Side-chain edits in a minibinder against a YdeI/OmpD-associated protein

An arginine stands out on a loop near the C-terminus of the target, a Bacteroidota protein annotated as bacteriocin-protection, YdeI or OmpD-associated. In the starting model, a 71-residue minibinder met it with acidic side chains and laid its first helix across the neighbouring target helices. All structures and binding effects here are computed estimates that no experiment has checked.

Target sequence: MEGYFKDKQIVRQLEKSKGGYFFLIINSETVEQLTRKKQTRLICRLDGKISFQCGLNHYGDGNFFIIISSKNMKAINKNDGDLIYFEISEDPNPLGAEIPETVQILLEQDAVLKEKFDLLTDGKKRSILFQVNKIKDIDKQVIKTIGLINNPNMGRPKKL

Starting binder: MSPARRRELEDAVAVSKLAFALFERLKEQFRRTGRLDDRAYDAVEDILNSGLSSREKLRRLQEVEAELDRQ

This is the structural model for those sequences.
Amino acid sequence: MEGYFKDKQIVRQLEKSKGGYFFLIINSETVEQLTRKKQTRLICRLDGKISFQCGLNHYGDGNFFIIISSKNMKAINKNDGDLIYFEISEDPNPLGAEIPETVQILLEQDAVLKEKFDLLTDGKKRSILFQVNKIKDIDKQVIKTIGLINNPNMGRPKKL
Amino acid sequence: MSPARRRELEDAVAVSKLAFALFERLKEQFRRTGRLDDRAYDAVEDILNSGLSSREKLRRLQEVEAELDRQ
Repeated sequence: MEGYFKDKQIVRQLEKSKGGYFFLIINSETVEQLTRKKQTRLICRLDGKISFQCGLNHYGDGNFFIIISSKNMKAINKNDGDLIYFEISEDPNPLGAEIPETVQILLEQDAVLKEKFDLLTDGKKRSILFQVNKIKDIDKQVIKTIGLINNPNMGRPKKL
Repeated sequence: MSPARRRELEDAVAVSKLAFALFERLKEQFRRTGRLDDRAYDAVEDILNSGLSSREKLRRLQEVEAELDRQ
């Protein structure tokens, strides 16, 4: 199964000076098998119970690590030093957030806008989705999406 | 999603697309003439920020479009 790996590892916590995150090591050989290597976005599943989206961080020895949030550690009732079984697969939605229902409908109905969105870099797509997901008013959410995809002129024209 | 929710979102998409087109049209007028039609621009913004239903917003935006077409 391409882009899928599973293993077990004693989870550790980074020093507070480095952020204090819980993490799992992903060796360089595994990363080299991923479609986008170290830039590949992943879904990690812990102990067969919870899943979360993540990326790869360089560990400093040629290997990589993924970060596990304190919320997810609590959800599986685990702590520093515990054994965790994990599965990683390539994230089919590497944008890091769900596409809101409004944006889904917008892109379904507007093929030109869809094509423009699909041509954007993953970084720009993520930035757009991050911004639009904060907006609760559906009209404003759609307007902002159109504007951001078109690299816009959405604001009132500058006088100068 | 429910049929009612989907219809609401489709209406919101229609409103937003027309508003965006009107903003682009007004920006093009500004680029060509050096003057922005502030009344039309404000009308589009006021409609979008209103508490009106999406269908009512759409109708009012179509009225703004019709007025611009008469210029």

That arginine is the target's R156. The target helices offered nonpolar surface at I105, L106, I138, V142, I143 and I146, bordered by the acidic E101, E108, D110 and D139. Each round edited the best binder so far, called the parent sequence.

Round 1. R5W was predicted to weaken binding. In the parent sequence, R5 on helix 1 formed a salt bridge with the target's E101. Tryptophan has no charge to offer that glutamate, which may explain the loss, although the variant could not be placed reliably on the target.

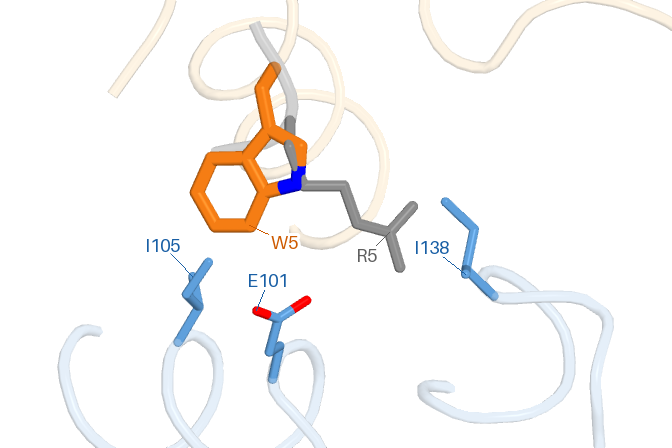
R5W, laid onto the earlier design's pose, is shown near target E101, I105 and I138, with the old side chain gray, the new one orange and target residues blue. Each close-up shows one of several predicted models, with close polar atoms joined by dashes; the discussion ignores those that don't recur across predictions.

Round 2. With K27E+F30E, the modelled interaction got weaker. Both original helix 1 residues rested against target P157, and K27 also hydrogen-bonded to the backbone of target N153. Glutamate is probably a poor substitute for an aromatic ring against proline, but the variant's position was uncertain and the two effects could not be separated.

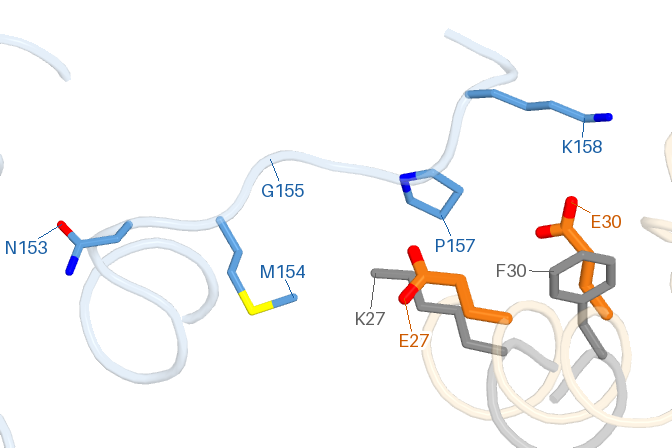
K27E+F30E is shown beside the target loop, including N153 and P157.

Round 3. E8D+L36M was predicted to diminish binding. E8 on helix 1 had only grazed target I138, while L36, in the following loop, lay against target R156 and P157. Aspartate favors helices less than glutamate, and methionine is more flexible than leucine. Either could have mattered, but no dependable structure emerged.

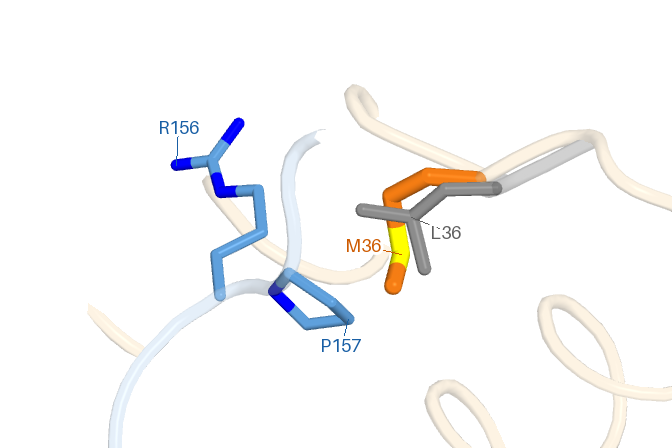
L36M is shown with target R156 and P157.

Round 4. R5M made the modelled interface deteriorate. Methionine keeps much of arginine's length but cannot form its salt bridge to target E101. The new contacts were unresolved, but the similar outcomes of two differently shaped neutral residues suggested that the charge mattered.

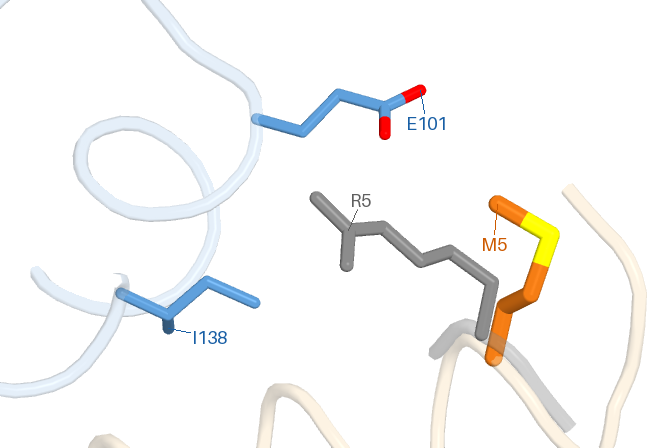
R5M is shown near target E101 and I138.

Round 5. M1R+K27D+Y41W was predicted to weaken binding. The binder's N-terminal M1 had touched target E101 and I105, while K27 and the helix 2 residue Y41 had hydrogen-bonded to the target backbone at N153 and R156, respectively. With both ends of the interface altered and no trustworthy placement, no single edit could be blamed.

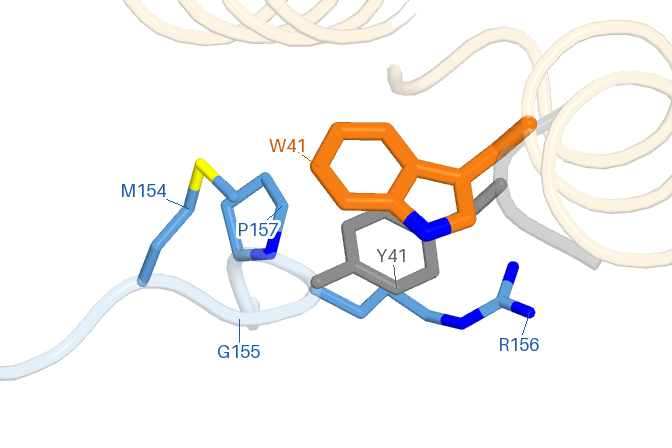
Y41W is shown against target residues M154 to P157.

Round 6. After R6L+F30P+L48V, the modelled interaction got weaker. R6 had paired with target E108, F30 had covered target P157, and L48 on helix 2 had reached target I143. A lost charge, a proline within a helix and a shortened nonpolar side chain were all plausible costs, though the complex was too uncertain to distinguish them.

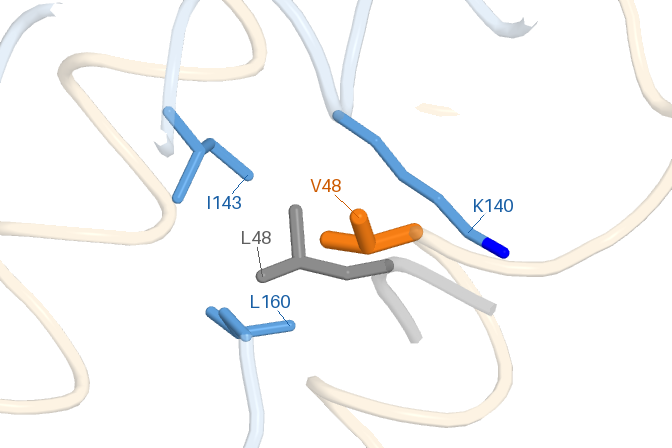
L48V is shown with target K140, I143 and L160.

Round 7. Y41W+S54F was predicted to boost binding greatly. W41 gave up tyrosine's backbone hydrogen bond but spread across target G155, R156 and P157. On helix 3, S54 had scarcely reached target D139, whereas F54 packed against both I138 and D139. Elsewhere, binder F20 gained contact with target P152, and F30 with target K159. The larger rings probably buried more surface, although neither edit was tested alone. Y41W had also appeared in round 5, a reminder that a combination's result need not apply to each member. Both edits entered the parent sequence.

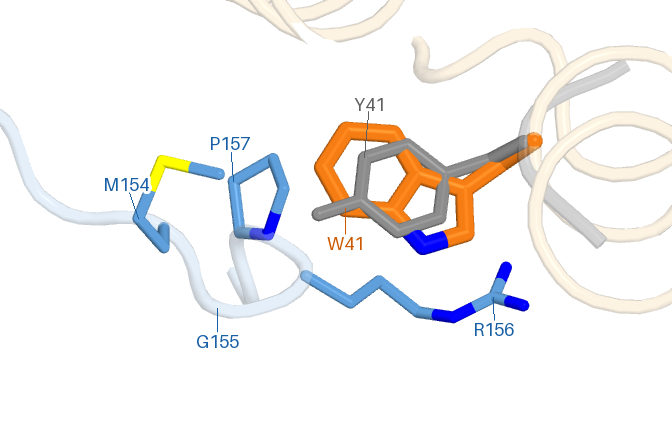
Y41W is shown beside target M154, G155, R156 and P157.

Round 8. With E24M, the modelled interface improved, and the edit was kept. This helix 1 position only brushed target P152 before and after. Binder E10 lost a hydrogen bond to target Q109, and F30 lost its contact with target K159, so the contacts did not explain the gain. Removing a charge near nonpolar surface may have helped.

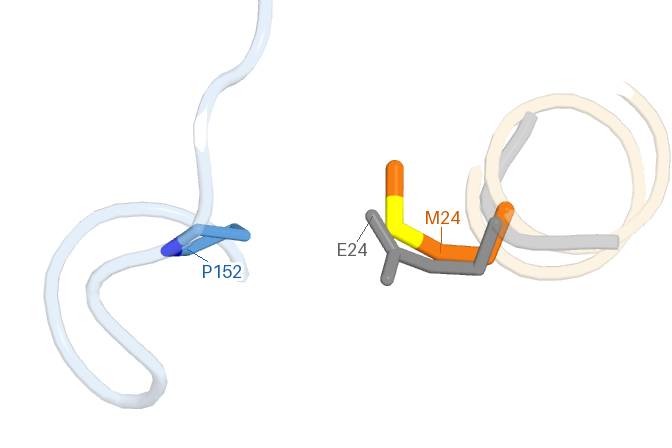
E24M is shown near target P152.

Round 9. L9Y+K27W was predicted to diminish binding. On helix 1, Y9 kept leucine's contacts with target E101 and I105 and added T102 and I138. W27 gained target M154 and kept a backbone hydrogen bond to G155, but lost the one to N153. Despite some new packing elsewhere, binder R5 lost its salt bridge, and F20 lost target P152 and M154. The bulky rings may have displaced useful neighbours.

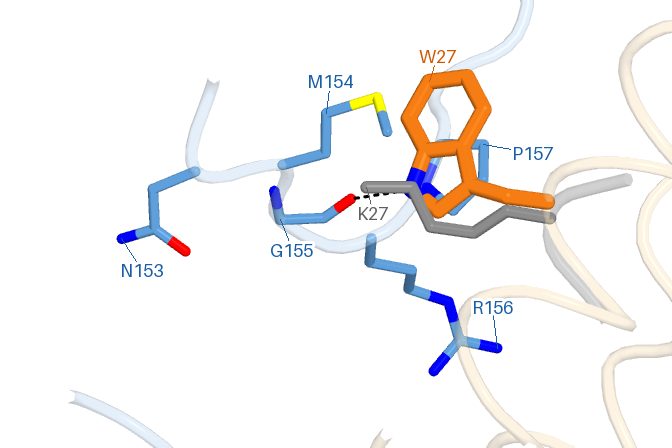
K27W is shown along target residues N153 to P157.

Round 10. F20L left predicted binding essentially unchanged, and F20 was retained. In the middle of helix 1, leucine kept target I146 and M154 while exchanging G147 and P152 for I143. A few contacts shifted farther along the helix. A smaller nonpolar side chain apparently served this patch about as well as the ring.

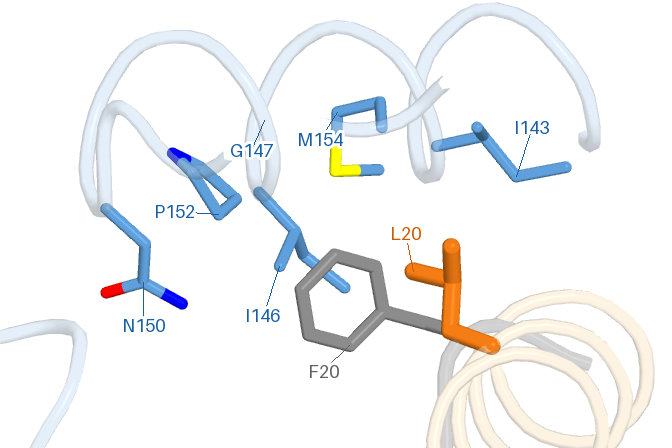
F20L is shown among target residues including I143, I146, P152 and M154.

Round 11. Under R5K+E10F+S16M, the modelled interface deteriorated sharply. Lysine preserved the charge at position 5, and E10 had only skimmed target I105 and Q109. S16, however, had sat against target V142 and I143 while hydrogen-bonding to the D139 backbone. Methionine lacks the hydroxyl and might crowd that spot, a tentative reading given the accompanying edits and an unreliable placement.

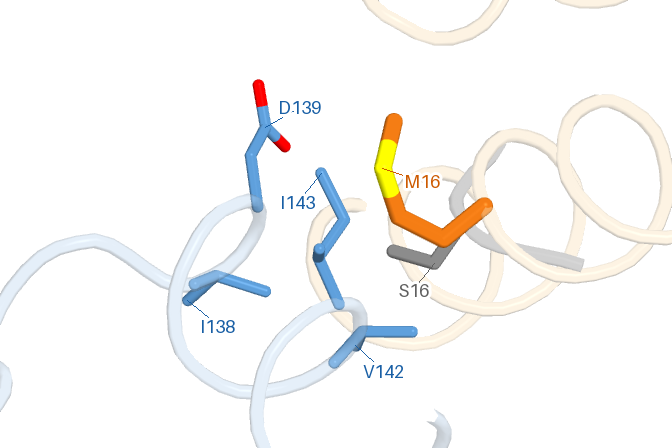
S16M is shown with target I138, D139, V142 and I143.

Round 12. L36F made no appreciable difference to the modelled interaction and was not kept. Phenylalanine lay against target R156 and P157 just as leucine had, suggesting that the extra bulk found little more to cover.

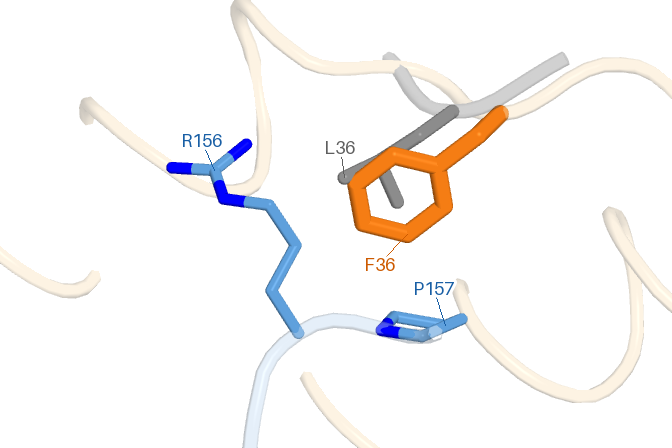
L36F is shown next to target R156 and P157.

Round 13. V13Y+S16W was predicted to weaken binding severely. V13 on helix 1 had nestled among target I105, L106 and V142, about a turn from binder S16. No reliable arrangement was found for the variant. Large rings probably did not fit where the helix approached so closely, and serine's hydroxyl was again removed.

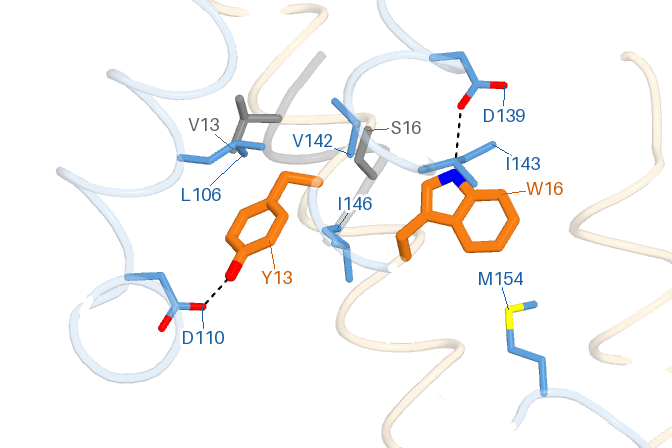
V13Y+S16W is shown facing target residues including L106, D139, V142 and I143.

Round 14. L9V+F20Y+K27E was predicted to strengthen binding, and all three edits joined the parent sequence. V9 kept target I105 and traded E101 for T102. Y20 kept target I146 and M154 and traded G147 and P152 for I143 and N150. E27 still touched target P157, without lysine's backbone hydrogen bonds. Binder E10 regained its hydrogen bond to target Q109, and A12 and F23 gained packing while V13 and L48 lost some. Tyrosine may suit a nonpolar patch with a polar rim, but the credit belonged to the set.

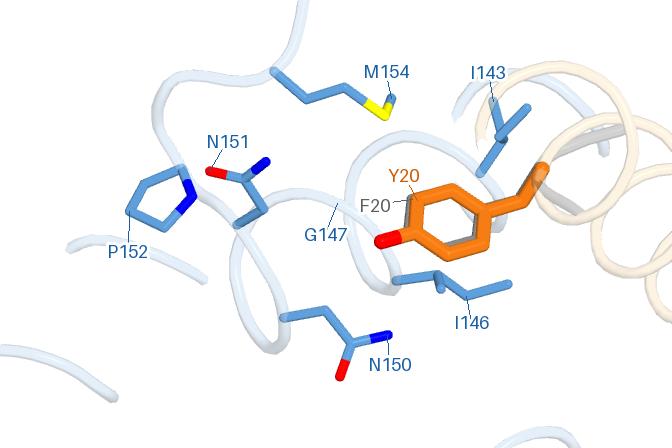
F20Y is shown among target residues including I143, I146, N150 and M154.

Round 15. With R5Y+K17G+M24L, the modelled interaction got much weaker. Y5 leaned on target I138 in place of the salt bridge to E101. K17 on helix 1 had covered target L106 and paired with D110, whereas glycine made only marginal contact with target I146. L24 touched target M154 as methionine had. The lost salt bridges, together with glycine's tendency to loosen helices, were the likeliest causes.

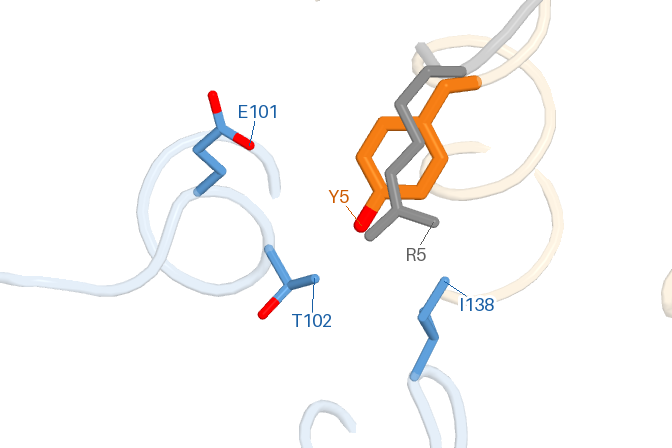
R5Y is shown near target E101, T102 and I138.

Round 16. V13M+F54W was predicted to diminish binding greatly. V13 had fitted against target L106 and V142, and F54 against target I138 and D139. Both replacements were larger and may have overfilled these sites, but the variant's geometry was too uncertain to tell.

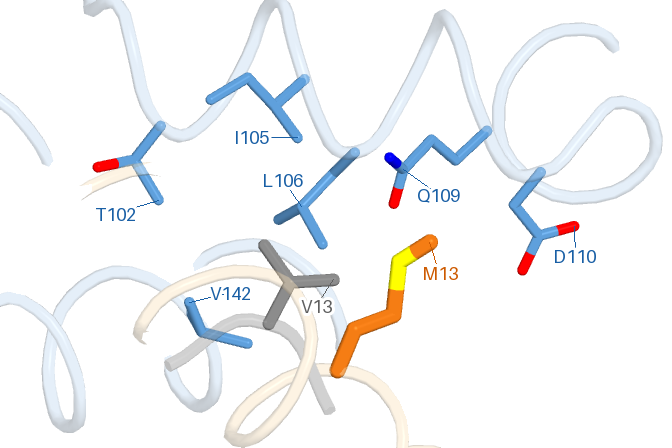
V13M is shown with target residues including I105, L106 and V142.

The best design came from round 14. It carried L9V+F20Y+E24M+K27E+Y41W+S54F and was predicted to bind far more strongly than the start, with a confidently modelled interface.

Final binder: MSPARRREVEDAVAVSKLAYALFMRLEEQFRRTGRLDDRAWDAVEDILNSGLSFREKLRRLQEVEAELDRQ

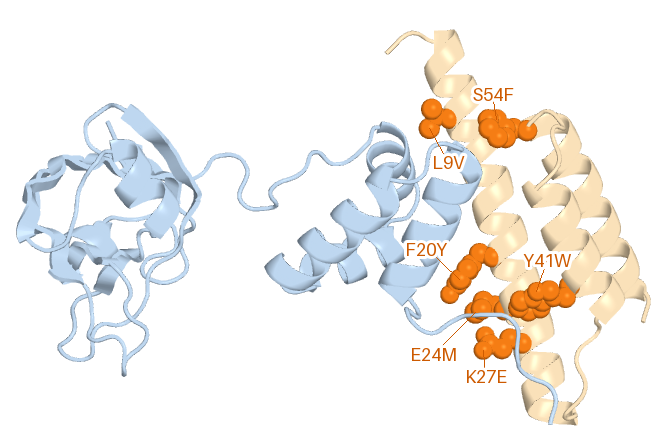
The final complex is shown with the target pale blue, the binder pale orange and side chains that differ from the start as orange spheres.

Against this target, the predictions favored aromatic packing from binder W41 on the R156 loop and F54 on target I138 and D139, a pair that arrived together. Binder D38, D42 and E45 supplied acidic partners for R156, though they were never varied. Leucine or phenylalanine served at position 36, and F30 covered target P157. Along helix 1, the models favored methionine over glutamate at 24, and Y20 in combination with V9 and E27.

The predictions also favored keeping small side chains at binder positions 13 and 16, and positive ones at 5, 6 and 17, opposite target E101, E108 and D110. Of these, only position 5 was tested alone. The patterns to avoid were neutralizing those charges, adding bulk where helix 1 lay close to the target, and putting proline or glycine into that helix.